Shaping a minibinder to the PAH domain of human Sin3a

A site that mixes hydrocarbon side chains with charged ones poses a chemical problem: a binder must exclude water from the former while leaving the latter either solvated or suitably paired. The PAH domain of the human paired amphipathic helix protein Sin3a presents such a site, approached here with a helical minibinder of 93 residues. All structures, and all verdicts on whether a change strengthens, weakens or preserves binding, are computed rather than measured.

The target sequence is: QRLKVEDALSYLDQVKLQFGSQPQVYNDFLDIMKEFKSQSIDTPGVISRVSQLFKGHPDLIMGFNTFLPPG

The starting binder is: SLSRRQRRARIKQILKALRKFMYGTDIVTDEAVREILRLDRRYGIDLDDTVRKTNASPEDTALATFMVFMKDGRLDRDHDRLFRKIMRREALQ

Predicted structure:
């Protein structure tokens, strides 16, 4: 049940694989994480931003939600 | 195949990247590394094991570490509080 750093690394590899021809997408994801880390956006906000960034890629959106706390 | 010294050097690079991500500075002392590794063994985050198993960049590993902290509630527990105290202490210098 407990996530490991390796699980998050595997997720990041999936993002890079999906958007290999568009490296700005990974950089945009990083920027969203920086906003969340600084508390500039909350959990519903980070879900919305990641969902828009990965529109059309439900596996990546669902995979991201596994790293959010309940609620 | 990496030695213990090589893994510790790699962990220091990861912590520098994580501190840069969180606080905008990459200064991390060897003592801060030792304190964090003691916390990791106590509370079950294992950066040494991660470095043994993966070859990801320090920057990617730092982001991945933050993402685990998001989920695991460690951001709200004694480990995260002590970890943030150690990492923030260096930023105030």
């Amino acid at each position: 049940q407990r996530l490991k750093v390796e699980d998050a690394l595997s997720y990041l590899d999936q993002v890079k694989l999906q958007f290999g021809s568009q490296p700005q997408v990974y950089n945009d994801f990083l920027d969203i994480m920086k906003e969340f880390k600084s508390q500039s956006i909350d959990t519903p906000g980070v879900i919305s931003r990641v969902s828009q960034l990965f529109k059309g890629h439900p596996d990546l959106i669902m995979g991201f939600n596994t790293f959010l706390p309940p609620g | 195949s990496l030695s213990r010294r090589q893994r510790r050097a790699r962990i220091k690079q990861i912590l520098k990247a994580l501190r840069k991500f969180m606080y905008g500075t990459d200064i991390v002392t060897d003592e801060a590394v030792r304190e964090i590794l003691r916390l990791d063994r106590r509370y079950g985050i294992d950066l040494d094991d991660t470095v043994r198993k993966t070859n990801a960049s320090p920057e990617d590993t730092a982001l991945a570490t933050f993402m685990v902290f998001m989920k695991d509630g460690r951001l709200d527990r004694d480990h995260d509080r002590l970890f943030r105290k150690i990492m923030r202490r260096e930023a105030l210098q």

Target residues are labelled as such throughout, and all others belong to the binder. In the starting model, helix 4 lays L63, A64, M67 and M70 against nonpolar target side chains, with helices 1 and 3 adding further contacts. Each candidate is made from the running best, initially this design.

The first candidate, G44W, T65A, V68W and M70E, is a poorer predicted binder. On helix 4, M70 rests against target F36, F64 and F67, whereas glutamate only grazes target F67 and P69. W68 gains a hydrogen bond to the backbone of target L3, but K71 loses its backbone pairing with target F67. Placing a charge beside aromatic rings is a plausible cause, though it is not tested alone.

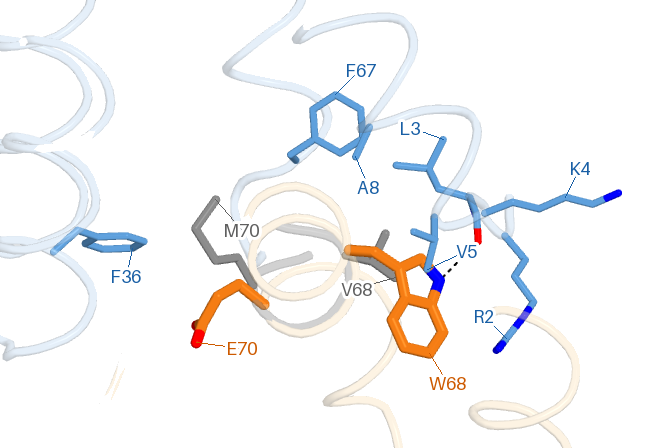
V68W and M70E are shown with old side chains in gray, new ones in orange, and target residues, including L3, V5, F36 and F67, in blue. Here and below, any dashes link polar atoms that lie close in one sampled model; some don't hold up in repeat predictions, and the text doesn't count them.

Together, K20E, D48E, T65I and D72N are predicted to be tolerated, and the running best stays as it is. I65 on helix 4 settles against target V5, which threonine only brushes, while N72 in the following loop skims the target's first residues. Positions 20 and 48 make no lasting contact in either form.

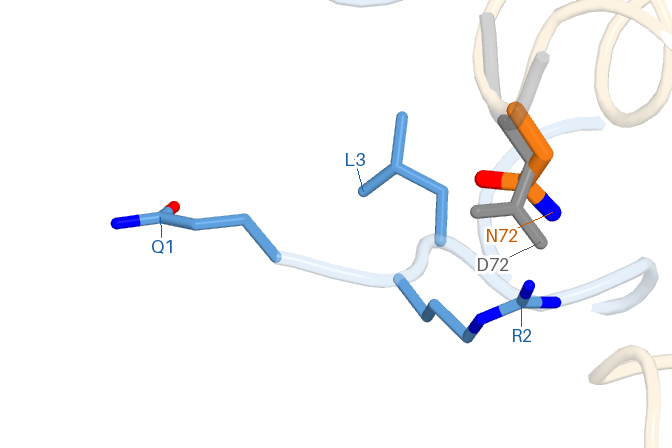
D72N is shown beside target Q1, R2 and L3.

With F21L, M22D, G44S and A64L, computed binding goes down sharply. No reliable bound arrangement emerges, so only the old contacts offer clues. F21 on helix 1 spans target L30, M33, K34 and K37, and A64 lies against target A8 and L9. Leucine may cover too little at the first site and take too much room at the second.

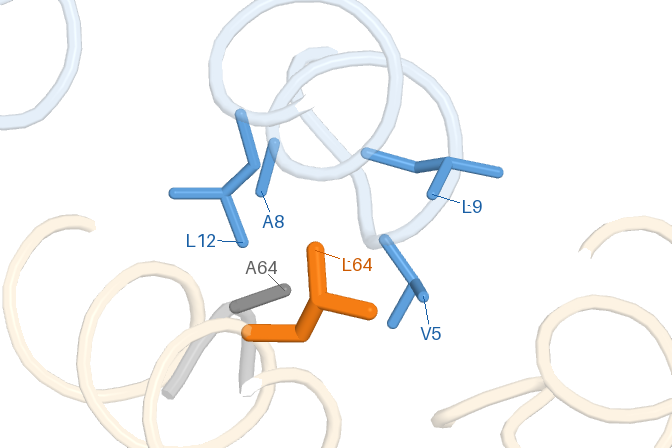
A64L is shown among target V5, A8, L9 and L12.

The candidate carrying T50I, D60V, T61I and R74G is probably a poorer predicted binder. D60 on helix 4 forms a salt bridge with target K16 and a hydrogen bond with target Y26, and valine can supply neither. Loop residues T54 and A56 also lose their packing against target L9. These losses may outweigh any relief from removing the charge of R74 near target R2.

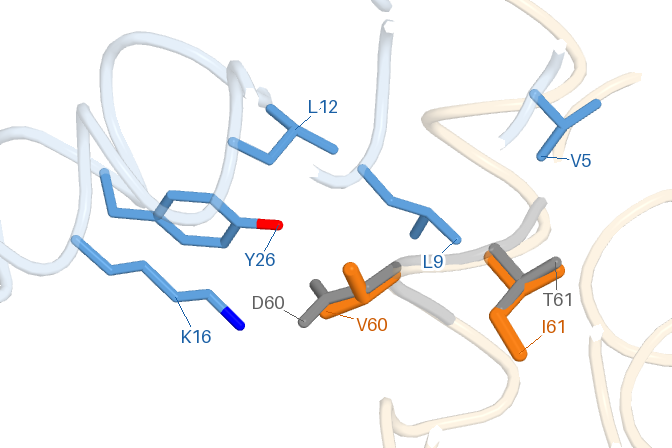
D60V and T61I appear with target V5, L9, L12, K16 and Y26.

Combining F21E, T65M, M67I and K71M is predicted to be severely damaging. E21 retains only a trace of the broad contact made by phenylalanine. I67 trades target Y11 for target A8, while M71 moves among target M33, F36 and F64 and gives up the hydrogen bonds to the backbone of target F67 and L68. The new nonpolar contacts apparently fail to compensate.

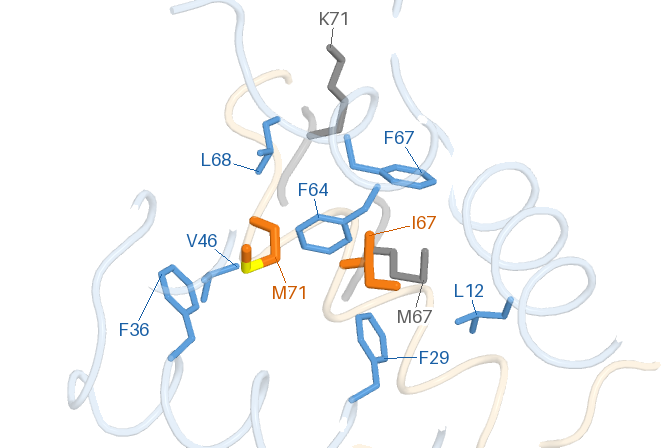
K71M and M67I appear with target L12, F29, F36, F64 and F67, the old binder overlaid on the new pose.

With A9R, D40F, D49R and T65I, computed binding goes up, and this candidate becomes the running best. On helix 3, D49 holds a negative charge close to target E6, and arginine turns that repulsion into a salt bridge. I65 again meets target V5, while positions 9 and 40 have no stable target contact. Since T65I also appears in an earlier neutral candidate, the charge reversal is the likeliest contributor, although it is not isolated.

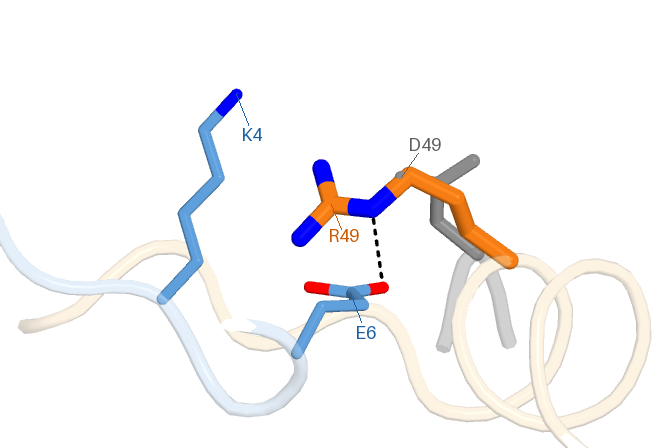
D49R is shown with target K4 and E6.

Introducing F66W, M67W, V68E and M70Y on this new background gives a much poorer predicted binder. W67 loses methionine's contact with target L12, and Y70 no longer reaches target M33 or F64. Although W66 adds target M33 and E68 pairs with target R2, F21 loses target L30 and M33. Rigid rings on helix 4 may fit this surface less well than flexible methionines.

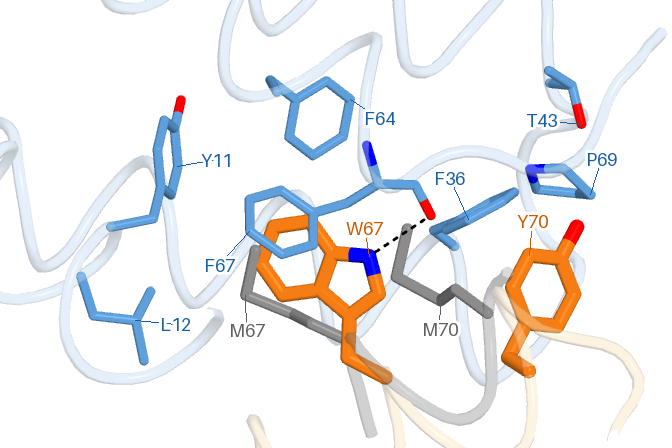
M67W and M70Y are shown among target Y11, L12, F36, F64, F67 and P69.

The set G44Y, D60K, A64F and M70D is predicted to be highly damaging. The binder cannot be placed with confidence, but the old contacts suggest several problems. Lysine would set a positive charge beside target K16, phenylalanine would crowd target A8 and L9, and aspartate would face the nonpolar target M33, F36 and F64.

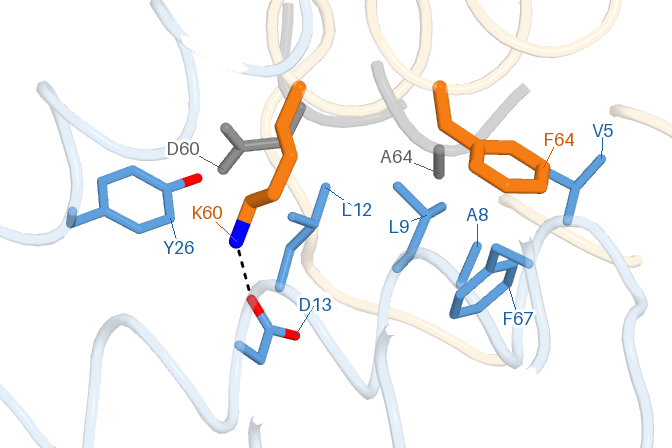
D60K and A64F appear with target A8, L9, L12, D13 and Y26.

After F21K, Y43D, R49Y and T50H, computed binding goes down steeply. K21 loses target L30 and M33 and brings a like charge near target K34. Y49 cannot maintain the salt bridge to target E6, and position 43 on helix 2 loses a backbone hydrogen bond to target R2. H50 still lies against target V5 and E6, without threonine's hydrogen bond. Poorer packing and poorer charge pairing probably both contribute.

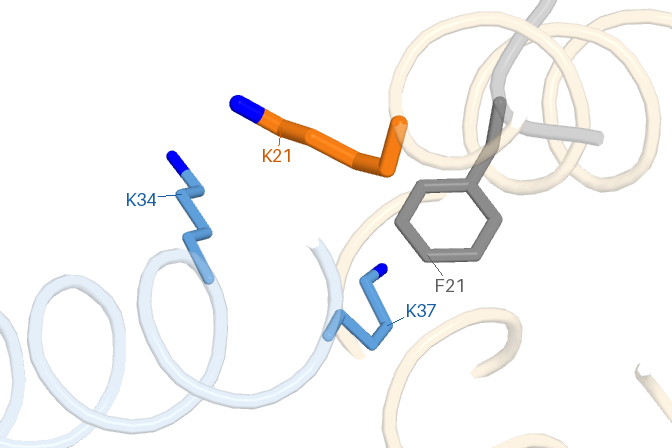
F21K appears beside target K34 and K37, with the old binder superimposed on the new pose.

The changes K53Y, T54W, V68L and D80N leave computed binding about level and are not carried forward. In the loop, W54 extends from target L9 to target E6 and S10, and on helix 4, L68 adds target K4. Meanwhile, position 53 loses touch with target E6, and the R49 salt bridge disappears. The gains and losses may simply cancel.

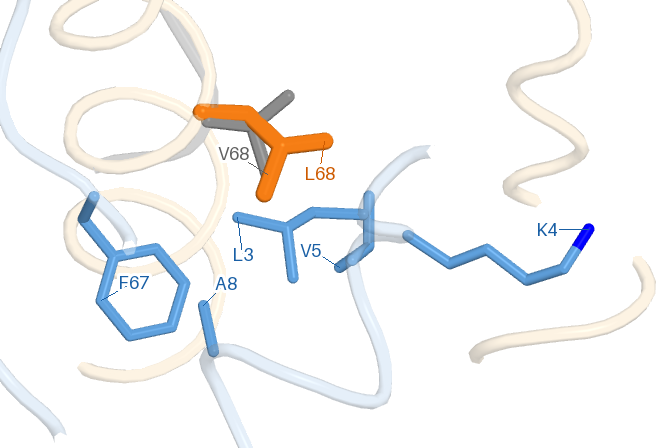
V68L is shown with target L3, K4, V5, A8 and F67.

The candidate with T54M, A64I, F66W and G73W is a far poorer predicted binder. It yields no trustworthy complex. In the running best, T54 meets target L9, A64 meets target A8 and L9, and F66 meets target F36 and K37. Every change adds bulk, so crowding is a reasonable inference, though position 54 has already accommodated tryptophan.

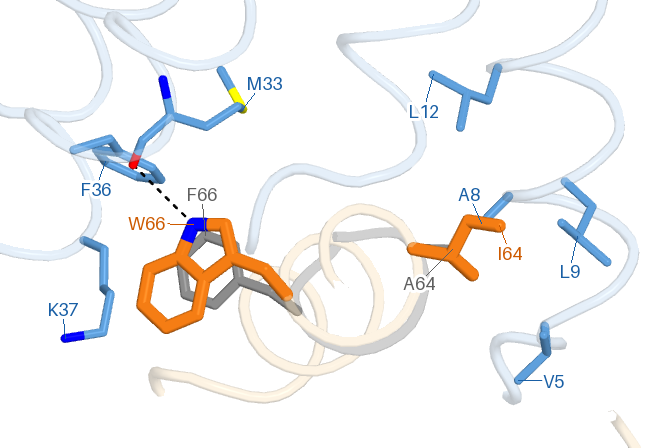
A64I and F66W appear with target A8, L9, M33, F36 and K37.

Pairing A64I with D80L is predicted to be severely damaging. Again, no dependable bound structure results. D80 on helix 5 has no persistent target contact and accepts asparagine in an earlier candidate, so suspicion falls on A64I. Leucine, phenylalanine and isoleucine at position 64 all accompany the same failure, suggesting that the space against target A8 and L9 admits only a small side chain.

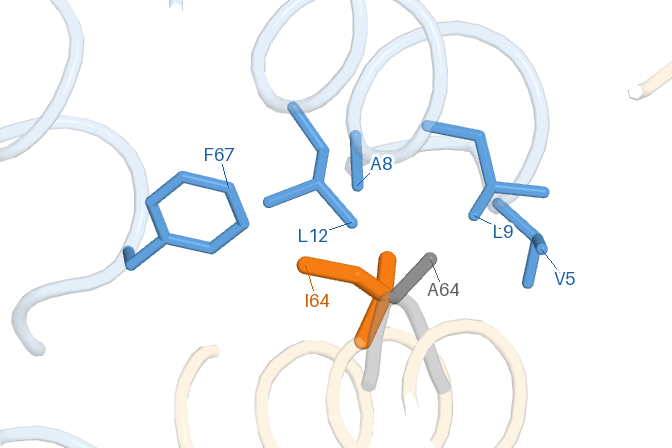
A64I is shown among target V5, A8, L9, L12 and F67.

The combination D48E, T50I, D72N and H79F is predicted to be advantageous and becomes the running best. Of these positions, only 50 steadily touches the target. Isoleucine gives up threonine's hydrogen bond to target E6 and packs against both target V5 and E6. M67 gains target A8, while T54 and A56 lose target L9. A more nonpolar neighbour may suit target V5, but T50I also occurs in the probably poorer candidate containing D60V, so its own contribution is uncertain.

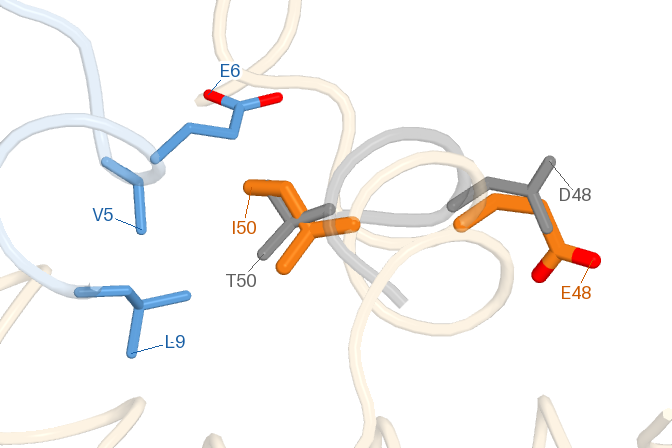
T50I and D48E are shown with target V5, E6 and L9.

Adding R19F and L37E gives a better predicted binder, and both changes are kept. Neither position, on helices 1 and 2 respectively, contacts the target consistently before or after. Elsewhere, T54 regains target L9 and D60 packs against target Y26, while I50 loses target E6 and M22 loses a backbone hydrogen bond to target K37. These shifts do not clearly explain the gain.

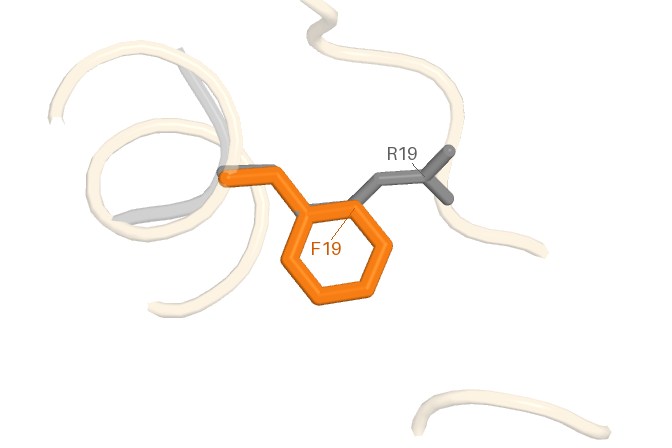
R19F is shown with no target residue near enough to be drawn.

This candidate is the overall best and a far better predicted binder than the start. It carries A9R, R19F, L37E, D40F, D48E, D49R, T50I, T65I, D72N and H79F, and its interface is modelled with confidence.

Its sequence is: SLSRRQRRRRIKQILKALFKFMYGTDIVTDEAVREIERLFRRYGIDLERIVRKTNASPEDTALAIFMVFMKNGRLDRDFDRLFRKIMRREALQ

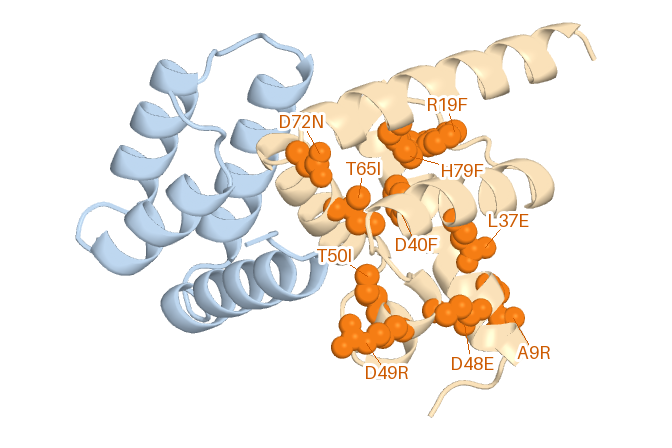
The whole final complex is shown with the target in pale blue, the binder in pale orange, and side chains that differ from the start as orange spheres.

For this target, the predictions favor a closely fitted nonpolar face on helix 4. L63 and M67 cover target L12 and F29, M70 meets target F36, F64 and F67, and a small A64 sits against target A8 and L9. An aromatic F21 extends the interface over target M33, K34 and K37, while the aliphatic I45, I50, I65 and V68 gather around target V5. The favored polar partners are arginine at 49 for target E6, aspartate at 60 for target K16 and Y26, and lysine at 71 for the backbone of target F67 and L68. With the caution that these changes were tested in groups, the predictions argue against bulk at 64, charge at 21 or 70, large rings in place of the methionines at 67 and 70, and loss of the acid at 60.